Client: Which surface of this aspartyl protease does my minibinder cover?

The target sequence is MKQIKSLSDKRLIVECTVNGKPAHFLIDTGASVALIAEDKVKKYGLIKGRRFPGTIVGAGGEMKDVYYCNTFANLEGKDISQFLIADISGVRSSIKRETGLEILGIISLPQMKFVGIQIDANDNLIILE

The starting binder is LKKEPGLDLSNLEVKLDKGGFKFEFDDFYWLSFIATTKTGFKLFAFWVSPKDSTSNTHIAELTAFKNMKGVLLFEDAEVEILSDDLVRIRV

Predicted structure:
Amino acid sequence: MKQIKSLSDKRLIVECTVNGKPAHFLIDTGASVALIAEDKVKKYGLIKGRRFPGTIVGAGGEMKDVYYCNTFANLEGKDISQFLIADISGVRSSIKRETGLEILGIISLPQMKFVGIQIDANDNLIILE
Amino acid sequence: LKKEPGLDLSNLEVKLDKGGFKFEFDDFYWLSFIATTKTGFKLFAFWVSPKDSTSNTHIAELTAFKNMKGVLLFEDAEVEILSDDLVRIRV
Repeated sequence: MKQIKSLSDKRLIVECTVNGKPAHFLIDTGASVALIAEDKVKKYGLIKGRRFPGTIVGAGGEMKDVYYCNTFANLEGKDISQFLIADISGVRSSIKRETGLEILGIISLPQMKFVGIQIDANDNLIILE
Repeated sequence: LKKEPGLDLSNLEVKLDKGGFKFEFDDFYWLSFIATTKTGFKLFAFWVSPKDSTSNTHIAELTAFKNMKGVLLFEDAEVEILSDDLVRIRV
């Protein structure tokens, strides 16, 4: 069991490794699907797949031009997958304003369940089994 | 197809790291698995399936990773589901 202190006391943000590079991810239990920023594909060497045929609904409405992502994020030895690549510039800007941190992507509730992520909100902790 | 040393996907039976991953959408499932070969390659594969499908064989997009770097990508890998933690891959 590992405990990870969030990088912010305002939002749950953790550092993962993506293709050998450190990257920040928002832990978001309100998200039904995980996302990675489309404008960071080249910087992180993301493997951008074919267009996702489904419809993704975010806080700002329906998202278009969403792509499969074949790249993992590693959080303290846990491999996190099933990201979609999309334009999340709005969320990233909001998080930057609130926390001062640049995020690469969002880890969703289904991924948290699959990987075994728990939250301790009182202590701003992410707990891995 | 380029052959990577220690990776033979022509007819590979592999155990899944943690079973299958399934996301539900209105008209389909988005499914995936992660598996590790005996030689230490990580495999990530995914596909979509209609909710009423009974097929155990799927055409998946598959990526092989070495040291968490993608080394091979196959857009049309054949994946046969043998059990809830075992698959056969043919590329």

Consultant: It lays its strands across several target loops and a neighbouring helix, a surface mixing aromatic and polar side chains. Every structure and binding effect discussed here is computed, not measured.

Client: Binder F65 rests against target I47, T71 and F72. Would F65→Y mature affinity?

Consultant: No, predicted affinity stays about flat, so F65 remains. Tyrosine hydrogen-bonds to the backbone of target N70 and T71, perhaps offset by losing the I47 contact and binder E61's salt bridge.

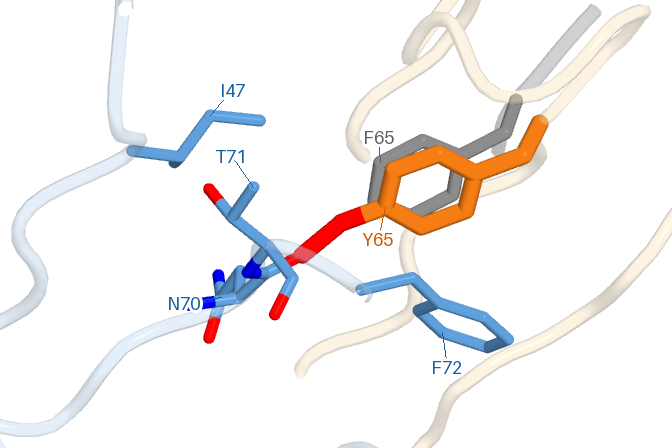
F65→Y, with the old side chain gray, the new one orange, and target I47, N70, T71 and F72 blue. Throughout, dashed lines are the polar contacts of just the one model drawn; a bond that most other predictions lack is treated as absent in the text.

Client: Binder G70 only grazes target I47. What is the net effect of G70→P?

Consultant: A predicted gain in binding, and it is carried forward. Proline sits against target N19 and I47, probably supplying contact surface that glycine lacks.

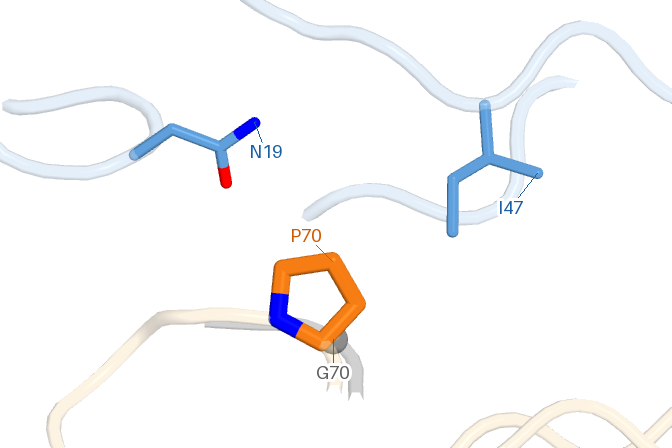
G70→P beside target N19 and I47.

Client: Binder V48 skims target Y68, while binder E61 forms a salt bridge with target R50 and a hydrogen bond with N70. Does V48→W + E61→K beat the best design so far?

Consultant: No, it is predicted to bind more poorly. Tryptophan adds little contact, and lysine puts a positive charge near target R50. Repulsion is plausible, though neither mutation is isolated.

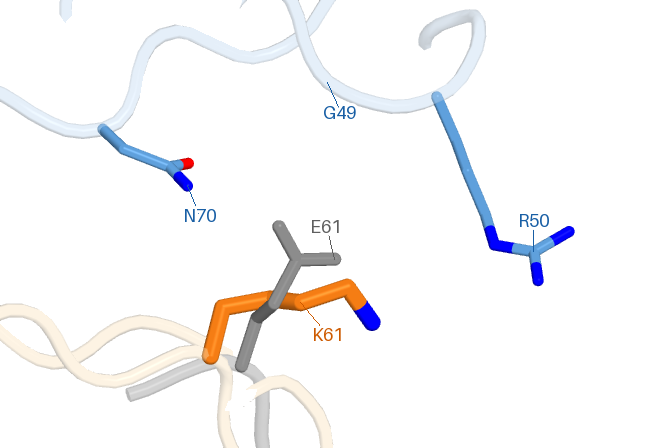
E61→K near target G49, R50 and N70.

Client: Binder L43 has no lasting target contact, and F65 meets target F72. Would L43→Y + F65→I be affinity-maturing?

Consultant: No, it sharply erodes predicted affinity. Isoleucine still meets target F72 and tyrosine stays off the interface, so the contacts leave this loss unexplained.

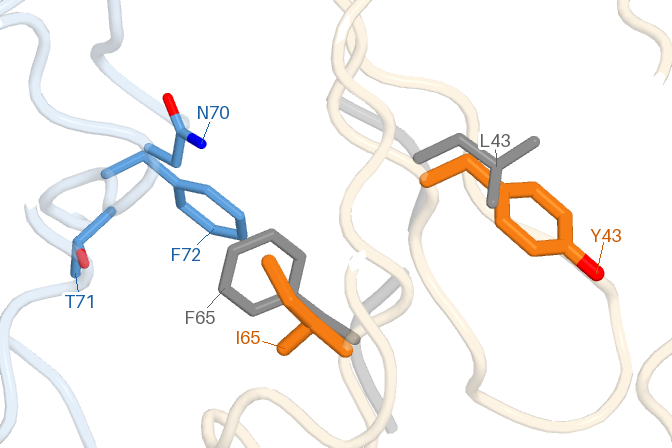
L43→Y + F65→I, with target N70, T71 and F72.

Client: Binder P70 lies against target N19 and I47. What does P70→V do overall?

Consultant: It brings a large predicted loss. The mutant has no reliable placement on the target; proline's backbone constraint may matter more than simply having a nonpolar side chain.

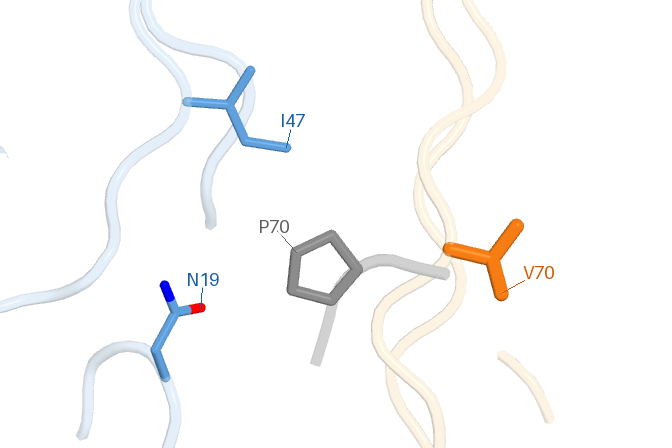
P70→V laid onto the earlier design's pose, beside target N19 and I47.

Client: Binder F44, on the fourth strand, touches target N70 and S81. Is F44→K a better binder?

Consultant: No, it is modelled as far poorer. Lysine reaches target F72, S81 and the backbone of C69, but a flexible, charged chain probably substitutes badly for a ring here.

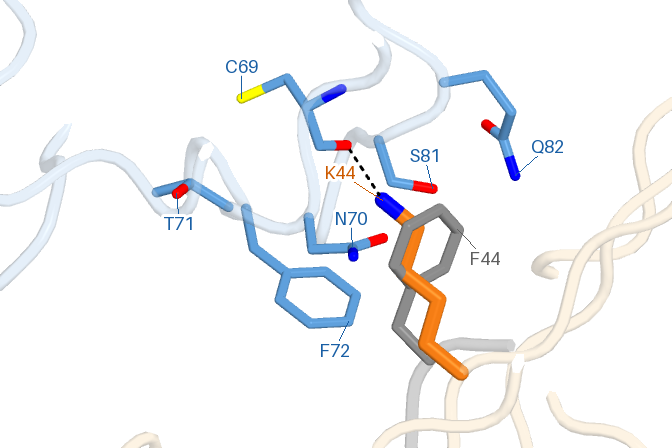
F44→K among target C69, N70, F72 and S81.

Client: Nearby, binder F46 covers target Y68 and N70. Would F44→Y + F46→L improve affinity?

Consultant: No, computed affinity holds roughly level. Tyrosine adds target F72 and a hydrogen bond to the Q82 backbone, while leucine keeps only Y68. Gains and losses may cancel, and neither mutation is kept.

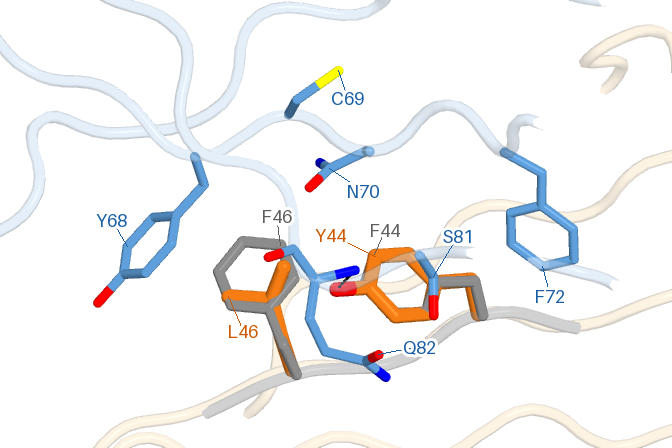
F44→Y + F46→L against target Y68, N70, F72 and Q82.

Client: On the second strand, binder F21 contacts target Q82, P110, Q111 and F114, and binder F25 contacts target F52 and I56. What is the net effect of F21→Y + F25→D?

Consultant: A large loss in predicted binding. The binder shifts, tyrosine retains only target P110, and aspartate hardly reaches T55. Lost nonpolar packing is a likely cause, but either mutation could be responsible.

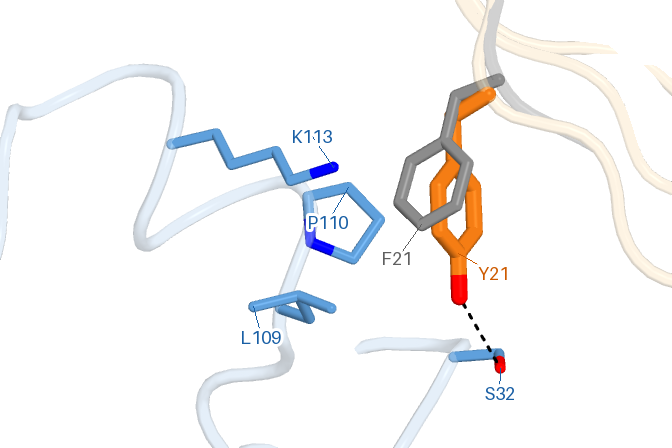
F21→Y near target L109, P110 and K113, with the old binder laid onto the new pose.

Client: Binder L43 sits off the interface. Is the L43→V version better?

Consultant: No, they are predicted to be on par, so leucine stays. Valine also makes no lasting target contact, which may explain the tolerance.

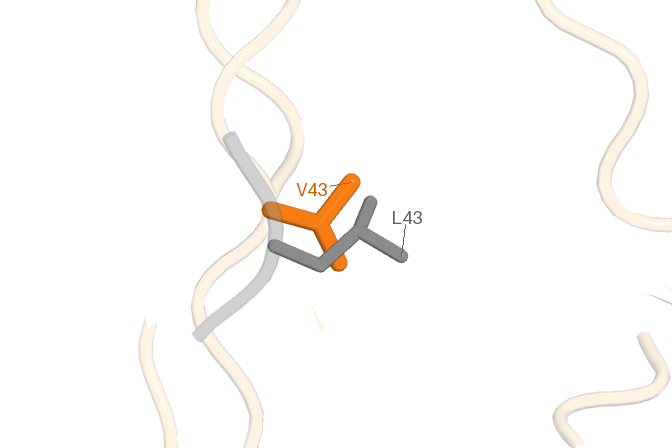
L43→V, with no target residue close enough to draw.

Client: Would F25→Y, at the ring touching target F52 and I56, mature affinity?

Consultant: No, expected affinity is about unchanged. Tyrosine trades target F52 for S32, V33 and a hydrogen bond to the V57 backbone, apparently an even exchange. F25 stays.

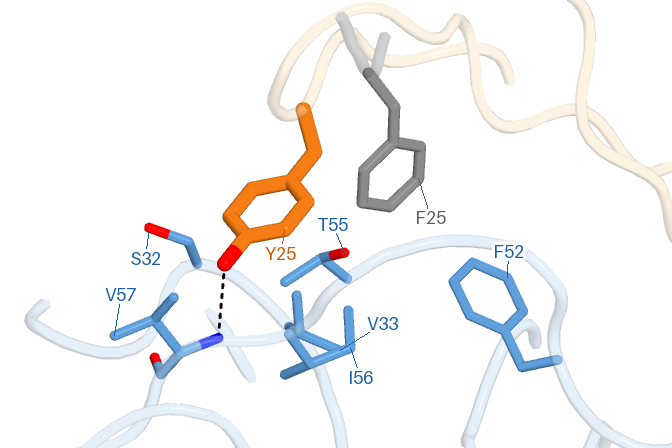
F25→Y among target S32, V33, F52, I56 and V57.

Client: Binder W30, on the third strand, spans target F52, Y68, Q82 and L84. Where does W30→L leave binding?

Consultant: Far weaker, by prediction. Leucine touches only target Y68, and the backbone hydrogen bond to Q82 disappears. Bridging this patch probably takes tryptophan's broad ring system.

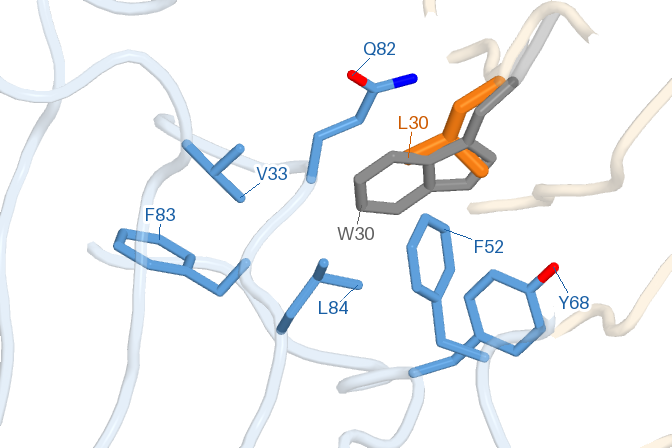
W30→L facing target F52, Y68, Q82 and L84.

Client: Binder F46 meets target Y68 and N70, and binder E61 pairs with target R50 and N70. Is F46→L + E61→D the better binder?

Consultant: No, it is predicted to be far poorer, with no dependable bound arrangement. Since F46→L is tolerated alongside F44→Y, aspartate's shorter reach is suspect, although that tyrosine could be compensating for leucine.

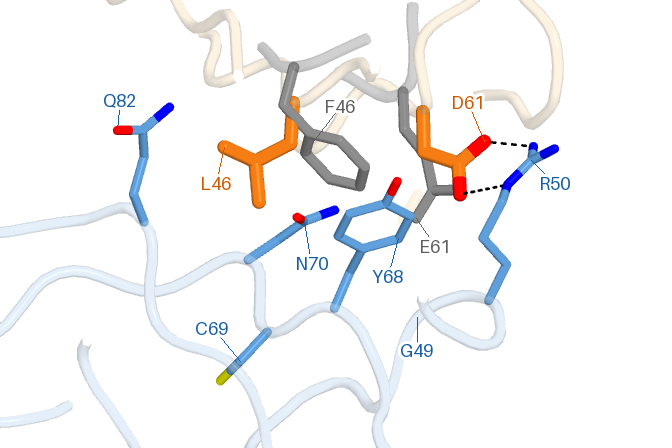
F46→L + E61→D, with target R50, Y68 and N70.

Client: Binder I34 and F44 both touch target S81, and F44 also touches target N70. Would I34→Y + F44→L mature affinity?

Consultant: No, it erodes modelled affinity. Tyrosine reaches target F72, F114 and the D79 backbone, while leucine adds T71 and F72. Those additions don't explain the decline; losing the ring at binder position 44 might.

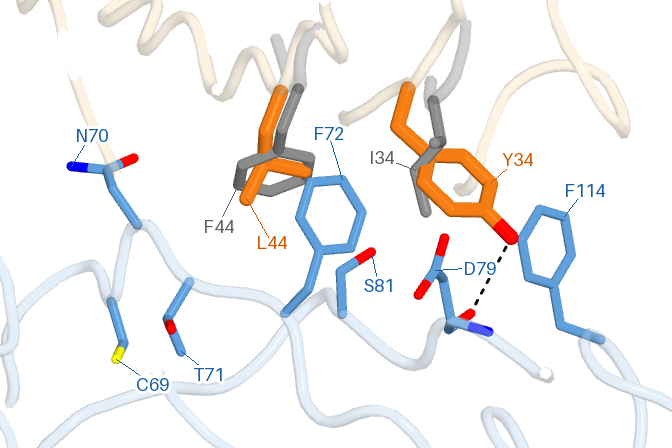
I34→Y + F44→L near target N70, F72, D79, S81 and F114.

Client: Binder F25 lies on target F52 and I56, while binder T63 brushes target I47 and N70. What is the net effect of F25→Y + T63→S?

Consultant: Essentially none is predicted, and neither is kept. Tyrosine repeats its earlier exchange and serine just skims target N70, so little seems to be gained or surrendered.

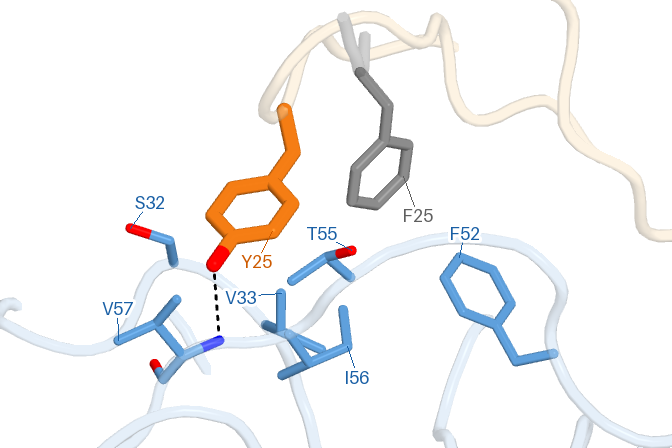
F25→Y in this double mutant, with target S32, V33, I56 and V57.

Client: Binder G20, in a loop, grazes target F114, and binder L73 touches target I47. Does G20→I + L73→F outdo the best design so far?

Consultant: Yes, it is the better predicted binder, and both mutations join G70→P. Isoleucine still only grazes target F114, while phenylalanine spans I47 and N70. Binder K18 gains target V115, and binder T63 hydrogen-bonds to the target N70 backbone. Closer packing may help, but neither mutation can take sole credit.

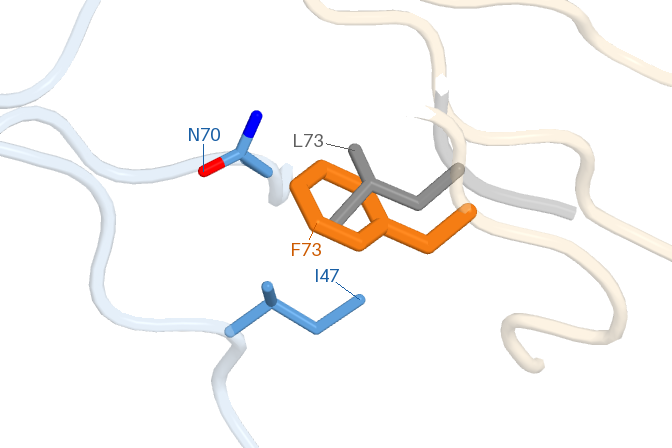
L73→F beside target I47 and N70.

Client: Binder T63 now has that bond, and binder M68 lies on target F72 and N74 while bonding backbone to backbone with target G20. Would T63→V + M68→G be affinity-maturing?

Consultant: No, computed affinity falls. Valine touches target I47 and N70 but lacks the bonding hydroxyl, and glycine scarcely reaches target N19 and G20. Either lost anchor could matter.

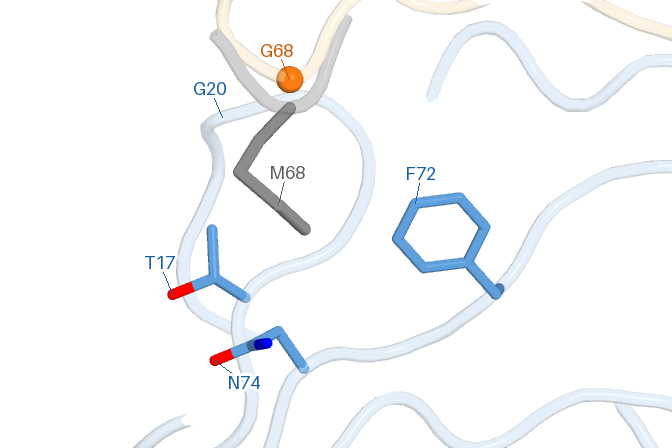
M68→G near target T17, G20, F72 and N74.

Client: Binder F23, on the second strand, leans on target P110. What is the net effect of F23→Q?

Consultant: A net gain in predicted binding, so it is kept. Glutamine retains target P110 and hydrogen-bonds to Q82, which also gains a bond from binder F21's backbone. An amide probably suits this polar neighbour better than a phenyl ring.

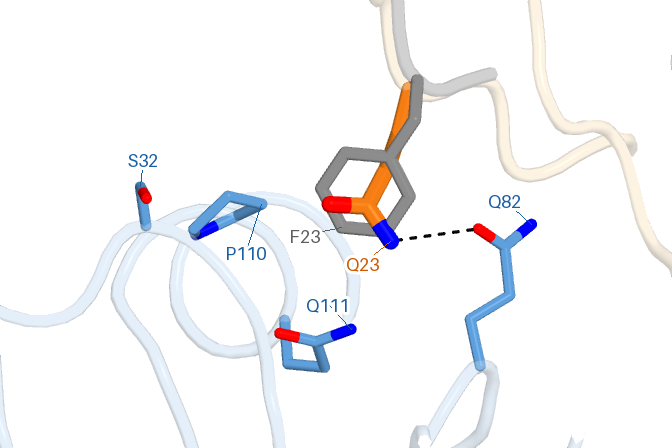
F23→Q among target S32, Q82, P110 and Q111.

Client: Which design comes out best overall?

Consultant: The one carrying G20→I + F23→Q + G70→P + L73→F. It is predicted to bind far better than the start, with a confidently modelled interface.

Its sequence is LKKEPGLDLSNLEVKLDKGIFKQEFDDFYWLSFIATTKTGFKLFAFWVSPKDSTSNTHIAELTAFKNMKPVLFFEDAEVEILSDDLVRIRV

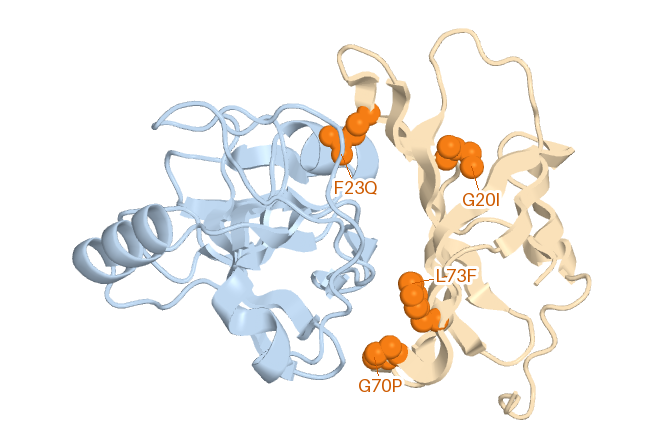
The final complex, with the target pale blue, the binder pale orange, and side chains that differ from the start as orange spheres.

Client: What does this target want from a binder?

Consultant: The predictions favor an aromatic core. Binder W30 bridges target F52, Y68, Q82 and L84, and a ring at binder position 44 covers target N70 and S81. Phenylalanine or tyrosine serves at binder positions 25 and 65. Binder F21 against the target helix, M68 on target F72, and F73 together with binder I20 also look useful, though that evidence comes from paired mutations.

Around the core, they favor proline at binder position 70 and glutamine at 23, facing target Q82. Less certainly, they favor glutamate at 61 for target R50 and threonine at 63 for the target N70 backbone.

In the binder, they disfavor leucine at 30, lysine at 44 and valine at 70, along with the mutants carrying aspartate at 25, isoleucine at 65, or a shortened or reversed charge at 61. An added hydrogen bond does not guarantee a predicted gain, particularly when existing packing is given up.